# Nanobody variants against a Pseudoalteromonas HPt domain protein

The target is an HPt domain-containing protein from Pseudoalteromonas. The site is largely helical, with hydrophobic side chains alongside polar and acidic ones.

Target sequence: MDISNLDRLQVLNEQVMHELLGDDESEINNFRQQFLQQAKSSLQKIASFYREQQFKQIKDEAHYLKTSAKAIGAERCAYYLQQLEDASLALDKAQCKNHIQSLSNEIKGVFRACSTQK

Starting nanobody (VHH): EVQLVESGGGVVQPGGSLRLSCAASGFLSSIDYLYWYRQAAGIERELIARISPSGKLHYVDSVKGRFTISRDNSENTMYLQMNSLRAEDTGLYYCAKFGTLPGGTPFAIIWGQGTLVTVSS

Co-folded model of the target and the binder:
């Protein structure tokens, strides 16, 4: 419902994966890497769908990536994926573009967060 | 699509036992993590038991030694055996799984609908 005050959302909420997987750091890293691979692929698909004005496909792909973002604790990614889903349903091309750009930046943020964990 | 359905809830006296079942309508993969959560009125859902694909077990301290999570791959079902029940164990009990969705798509957590356990003094 009131899922986000953007200022309180984390780039990567580590407690989410700790609850799901315990202290198994190798599995946590495995799922984080799977998310980053999927996010790269999904962003490329979304950009293509955007250029072709295929809003339903944008919505479906955004919804799909959002489930994984939530599961790894990528709260800001999940926020912009929800915004992109809503903008696609509304056929709001300008908002879709803005949210795709924000999403791209947040995915880079997740990548940096995972890279500083050694 | 995978759906999880809990059963076995009911009313018991303190010290009693219940066995909850969680049946999957789809496939429970051997690589999935499986969970039981509970939710008392007005409180956030709480993880109480987890079993990893390798069989590693985790229990919240309040249920250790009283609750046992298990899975039966042949019946596509997981269980929670609850012994020595206390009033504070009252709540909605949810099963859950975490793993990749069918077809190798994004991973997600899947929730059941819950079964009510009431421990009345």
């Amino acid at each position: 419902m009131d899922i986000s005050n953007l200022d309180r959302l984390q780039v990567l909420n580590e407690q989410v994966m700790h609850e799901l997987l315990g202290d198994d750091e190798s599995e946590i890293n495995n799922f984080r890497q799977q998310f980053l691979q999927q996010a790269k692929s999904s962003l490329q698909k979304i950009a293509s769908f955007y250029r072709e004005q295929q809003f339903k496909q944008i919505k479906d792909e955004a919804h799909y990536l959002k489930t994984s973002a939530k599961a790894i604790g990528a709260e800001r990614c999940a926020y912009y994926l929800q915004q992109l889903e809503d903008a696609s349903l509304a056929l709001d091309k300008a908002q879709c573009k803005n949210h795709i750009q924000s999403l791209s930046n947040e995915i880079k943020g997740v990548f940096r967060a995972c890279s500083t964990q050694k | 699509e995978v759906q999880l359905v809990e059963s076995g809830g009911g009313v018991v006296q303190p010290g009693g036992s219940l066995r909850l079942s969680c049946a999957a309508s789809g496939f429970l993969s051997s690589i999935d993590y499986l969970y039981w959560y509970r939710q008392a009125a007005g409180i956030e859902r709480e993880l109480i038991a987890r079993i990893s694909p390798s069989g590693k077990l985790h229990y919240v301290d309040s249920v250790k030694g009283r609750f046992t999570i298990s899975r039966d791959n042949s019946e596509n079902t997981m269980y929670l055996q609850m012994n020595s029940l206390r009033a504070e164990d009252t709540g909605l009990y949810y099963c859950a799984k975490f793993g990749t969705l069918p077809g190798g798509t994004p991973f997600a957590i899947i929730w059941g609908q819950g079964t009510l356990v009431t421990v009345s003094s």

All structures and binding outcomes here are computed predictions, not measurements. Numbering runs sequentially along each chain and follows no antibody scheme. Every change is made in the binder, on the best design so far.

## 1. F98V and T105V

In CDR3, Phe98 rests against target Met17, Leu20, Leu21, Phe31 and Ala71, and Thr105 against target Tyr64. The modeled complex suggests that this pair greatly loosens binding relative to the start. No reliable pose emerges. Valine may be too short to replace the ring, but the two changes cannot be separated.

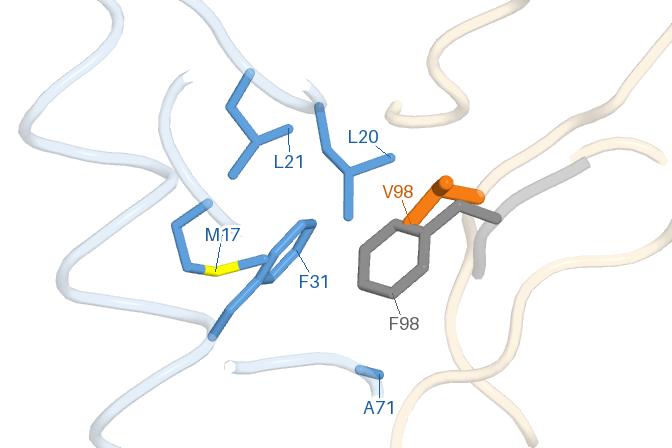
F98V beside target Met17, Leu20, Leu21, Phe31 and Ala71, with the old side chain gray, the new one orange and target residues blue. These views use one predicted model apiece and draw its polar contacts as dashes; the text goes by what most predictions agree on, which may be fewer bonds.

## 2. Y35R

Tyr35 in CDR1 lies against target Leu20 and hydrogen-bonds to its backbone. Introducing Y35R sharply lowers predicted affinity. The binder cannot be placed with confidence; flexible, charged arginine is probably a poor substitute for a ring beside leucine.

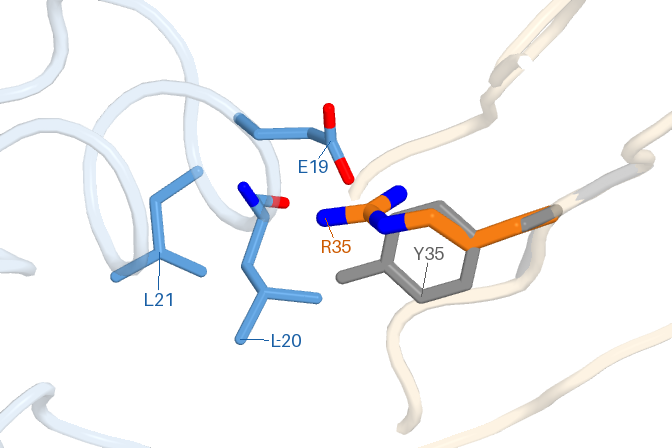
Y35R laid onto the earlier design's pose, with target Glu19, Leu20 and Leu21.

## 3. Y33L and L101T

Tyr33 in CDR1 touches target Leu21, while Leu101 in CDR3 has no steady partner. This variant is predicted to perform far worse than the start. With no dependable pose, the loss of the Tyr33 ring is only a possible cause.

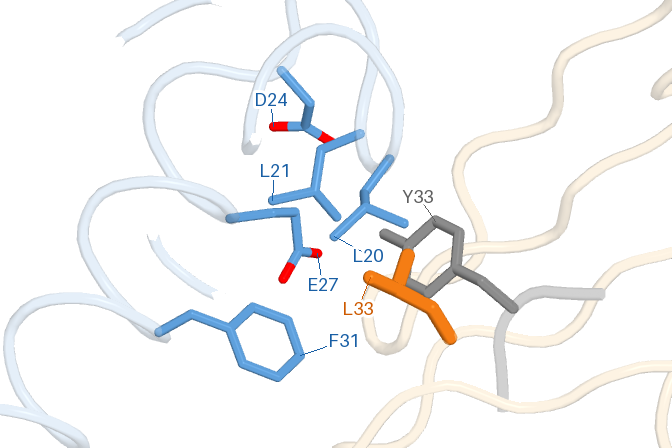
Y33L with target Leu20, Leu21, Asp24, Glu27 and Phe31.

## 4. R50K and F107Y

Arg50 in CDR2 hydrogen-bonds to the backbone of target Glu19. Phe107 in CDR3 sits among target Phe31, Gln34, Phe35, Ser68, Ala71 and Ile72, its backbone bonding to Ser68. For predicted binding, the pair is strongly detrimental. No trustworthy pose shows which change is responsible, and the start remains the best design so far.

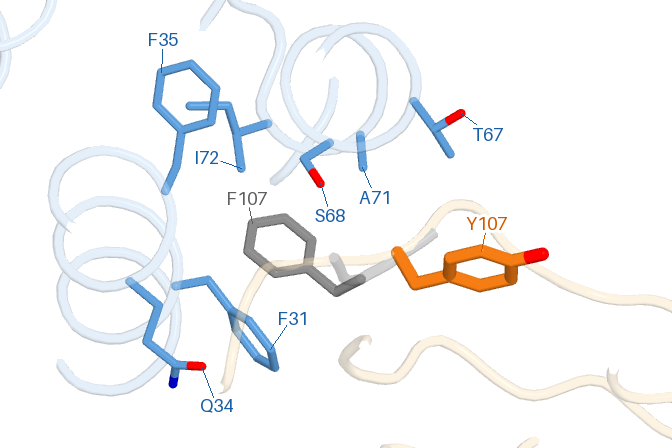
F107Y among target residues including Phe31, Phe35, Ser68 and Ile72.

## 5. T100Y

Thr100 in CDR3 only grazes target Gln34. The modeled complex suggests that T100Y tightens binding relative to the start. Tyr100 lies against target Phe31 and Gln34 and hydrogen-bonds to the latter, so the longer side chain probably reaches surface that threonine cannot. The change is carried forward.

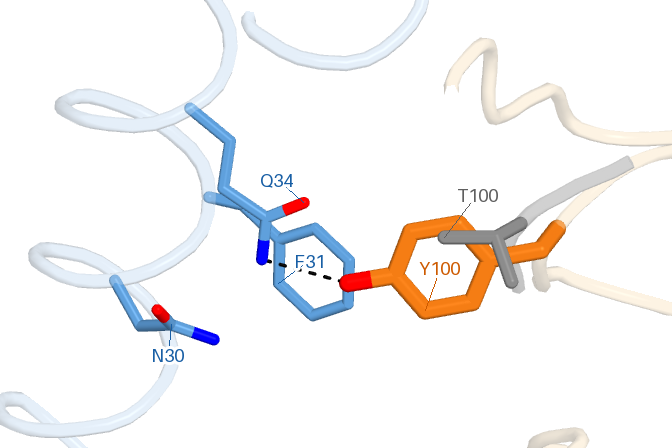
T100Y with target Asn30, Phe31 and Gln34.

## 6. F107N

Binder Phe107 occupies the pocket lined by target Phe31, Phe35, Ala71 and Ile72. Introducing F107N lowers predicted affinity compared with design 5. Asn107 merely brushes target Ala71, and a new salt bridge from binder Lys56 to target Asp23 does not make up the loss. A small amide seems ill suited to this mostly hydrophobic pocket.

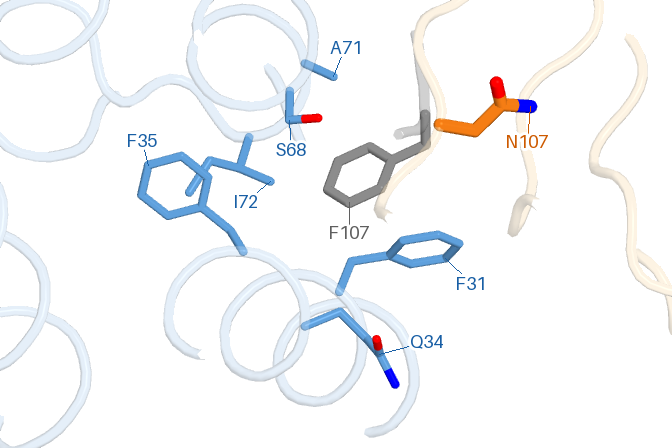
F107N with target Phe31, Gln34, Phe35, Ser68, Ala71 and Ile72.

## 7. I31K

Ile31 in CDR1 makes no lasting contact with the target. The I31K variant is predicted to perform on par with design 5. Lysine finds no partner either, which may explain the tolerance. It is not kept.

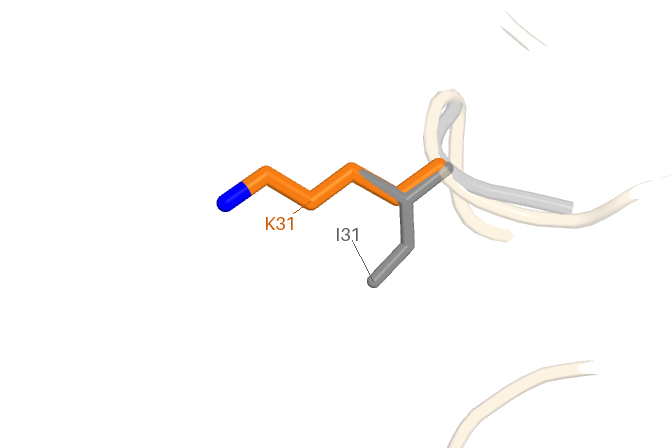
I31K, with no target residue near enough to draw.

## 8. P106G

Pro106 in CDR3 leans on target Tyr64. For predicted binding, P106G is beneficial relative to design 5. Gly106 only skims target Gln38 and Ser68, but the backbone of neighboring Phe107 gains hydrogen bonds to target Thr67 and the Ser68 backbone. Glycine plausibly frees the loop to settle against the helix. The best design so far now carries T100Y and P106G.

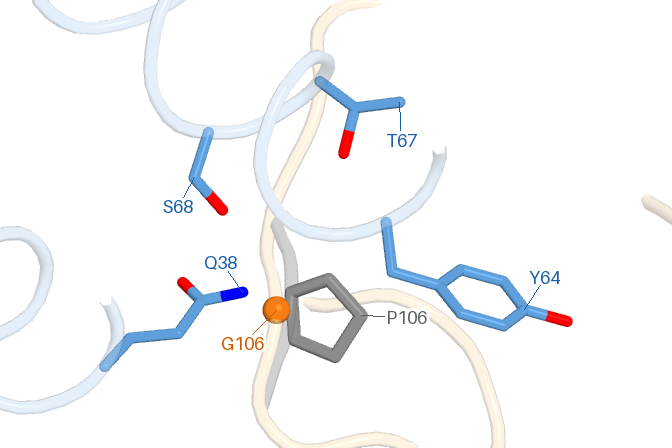
P106G with target Gln38, Tyr64, Thr67 and Ser68.

## 9. I31K

In design 8, binder Ile31 still lacks a steady target contact. The modeled complex suggests that I31K leaves binding essentially unchanged. Lys31 is likewise unengaged, and a new contact between binder Ala108 and target Thr67 brings no evident gain. Design 8 stands.

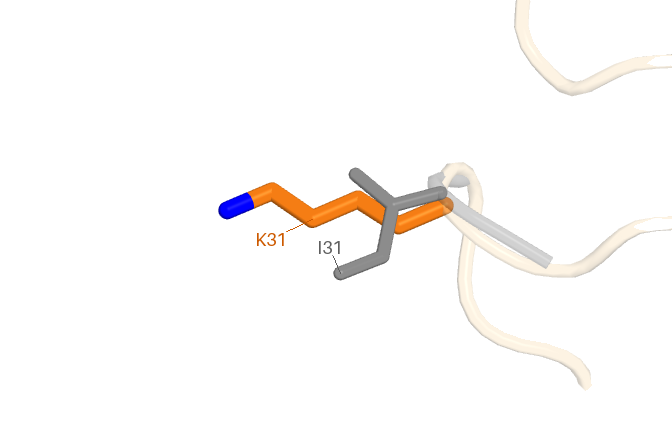
I31K, with no target residue within drawing range.

## 10. Y100L and F107L

Binder Tyr100 and Phe107 both touch target Phe31, the first also bonding to Gln34 and the second filling the pocket. Introducing both leucines greatly lowers predicted affinity compared with design 8.

Leu100 hardly reaches target Gln34, and Leu107 keeps target Phe31 and Ser68 but loses Phe35, Ala71 and Ile72. CDR1 gains contacts with target Phe31 and Asp24, while framework Tyr37 and Leu47 let go of target Glu19. Losing both rings appears to disturb the wider interface.

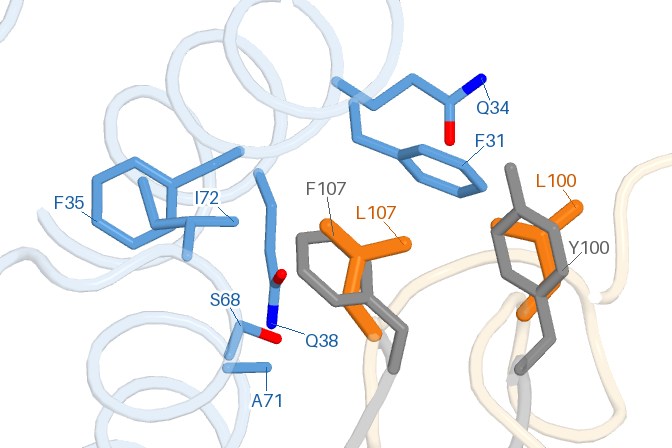
Y100L and F107L with target residues including Phe31, Gln34, Phe35 and Ser68.

## 11. Y35A

Binder Tyr35 holds target Leu20 through packing and a hydrogen bond to its backbone. The Y35A variant is predicted to perform far worse than design 8. Ala35 makes no stable contact and the pose shifts: binder Tyr33 moves from target Leu21 to Glu27 and Phe31, and the framework loses target Glu19. Tyr35 probably anchors the binder's orientation.

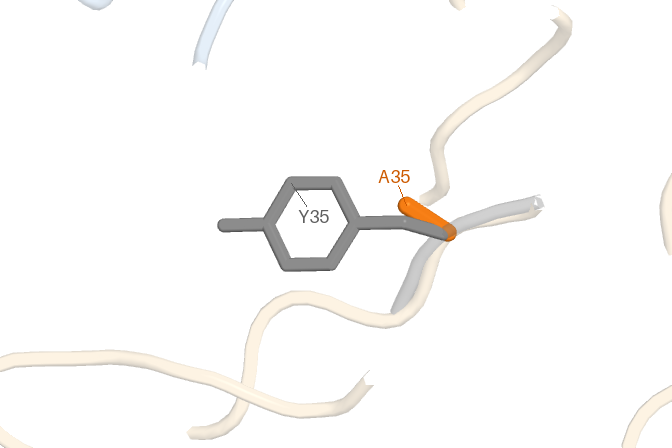
Y35A with the old binder laid onto the new pose, and no target residue close enough to draw.

## 12. Y35K

Lysine replaces the same binder tyrosine beside target Leu20. For predicted binding, Y35K is strongly detrimental relative to design 8. Lys35 still touches target Leu20 but bonds to the backbone of Glu19 instead. Binder Leu47 loses target Glu19, and binder Phe107 its bond to target Thr67. As with arginine, length and a hydrogen-bond donor seem unable to replace the rigid ring.

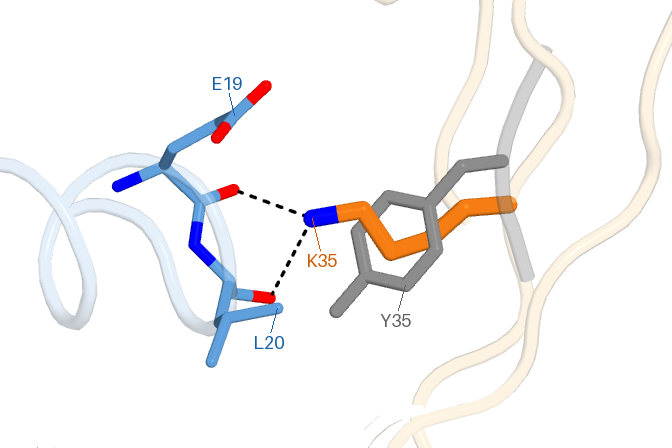
Y35K with target Glu19 and Leu20.

## 13. L57T and H58Y

Leu57 and His58 in CDR2 have no consistent target contacts. The modeled complex suggests that the pair binds about as well as design 8. Neither new residue engages the target, so both positions probably lie outside the interface. The changes are not kept.

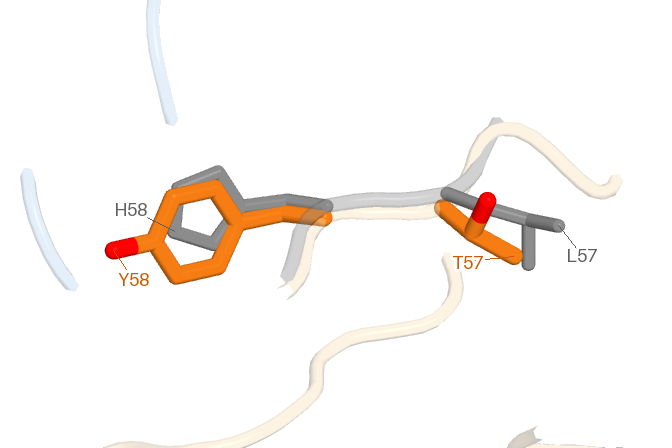
L57T and H58Y, with no target residue near enough to show.

## 14. Y33W and F107N

Binder Tyr33 touches target Leu21, and binder Phe107 fills the hydrophobic pocket. Introducing this pair sharply lowers predicted affinity compared with design 8.

Trp33 spreads over target Leu21, Glu27 and Phe31. Asn107 bonds to target Gln34 but loses Phe35, Ala71 and Ile72, while binder Tyr100 switches its hydrogen bond from target Gln34 to Glu27. The vacated pocket likely contributes, as in design 6; the effect of tryptophan alone is unknown.

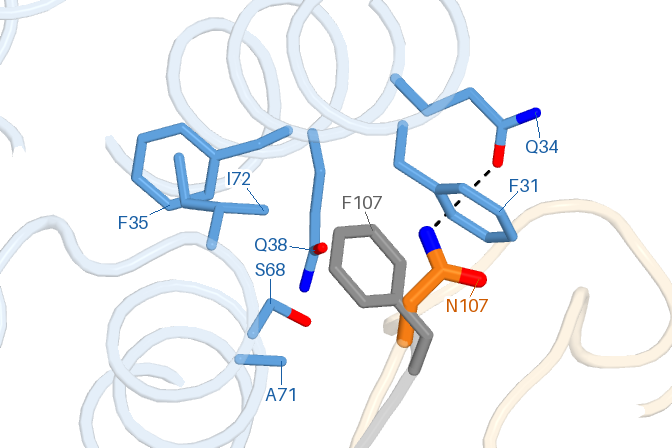
F107N with target residues including Phe31, Gln34, Ser68 and Ala71.

## 15. F107Y and I109V

Binder Phe107 sits in the pocket, while nearby Ile109 lightly touches target Leu20 and Ala71. This variant is predicted to perform better than design 8, and both changes are kept.

Tyr107 retains most pocket contacts and adds a hydrogen bond to the backbone of target Phe31. Val109 settles against target Leu20 as binder Phe98 leaves it, and binder Ala108 meets target Thr67. Either change could supply the gain. The result casts suspicion on R50K in design 4, although the surrounding loop differs there.

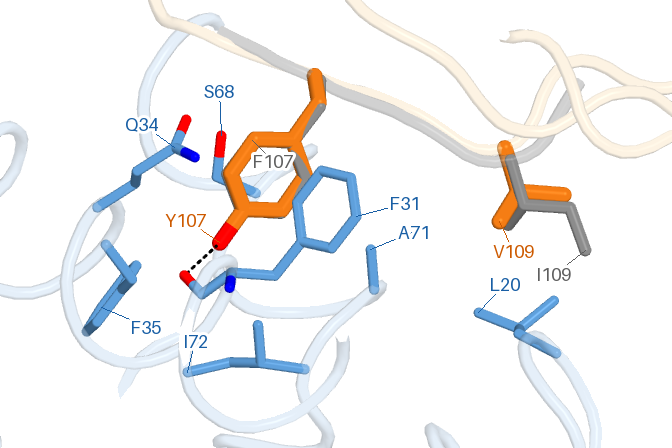
F107Y and I109V with target residues including Leu20, Phe31, Ser68 and Ala71.

## 16. Y107L

Binder Tyr107 contacts target Phe31, Ser68, Ala71 and Ile72 and bonds to the Phe31 backbone. For predicted binding, Y107L is detrimental relative to design 15. Leu107 keeps its backbone bonds to target Thr67 and Ser68 but loses Ala71, Ile72 and the bond to Phe31. Hydrophobicity alone seems insufficient without the ring's reach.

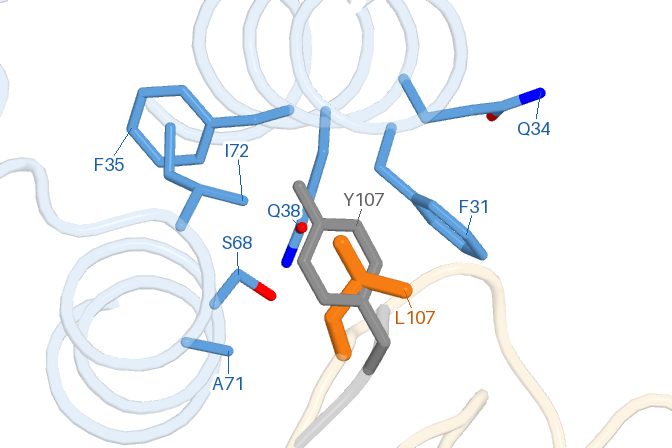
Y107L with target residues including Phe31, Ser68, Ala71 and Ile72.

## The best design and what the target favors

Design 15 ranks highest, carrying T100Y, P106G, F107Y and I109V. It is predicted to bind far better than the start, with a confidently modeled interface.

Its sequence: EVQLVESGGGVVQPGGSLRLSCAASGFLSSIDYLYWYRQAAGIERELIARISPSGKLHYVDSVKGRFTISRDNSENTMYLQMNSLRAEDTGLYYCAKFGYLPGGTGYAVIWGQGTLVTVSS

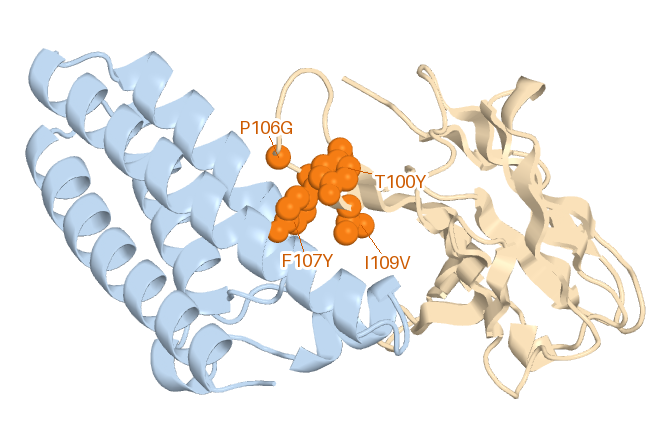
The whole final complex, with the target pale blue, the binder pale orange and side chains that differ from the start as orange spheres.

The predictions favor an aromatic CDR3 gathered around target Phe31. Binder position 107 does best with a ring reaching target Ala71 and Ile72, and position 100 with a tyrosine that meets target Gln34. Glycine is preferred to proline at 106, probably because it lets the loop backbone bond to target Thr67 and Ser68.

Along target Glu19 to Leu21, the predictions strongly favor binder Tyr35 over alanine, lysine or arginine. Binder Tyr33, Arg50 and Phe98 also look worth keeping, though each is changed only in a pair. Framework Tyr37 and Leu47 hold target Glu19 but are untested.

The changes tried at binder positions 31, 57 and 58 make little predicted difference. The ones to avoid are those that remove an interface ring, particularly replacing Tyr35 or putting asparagine or leucine at 107.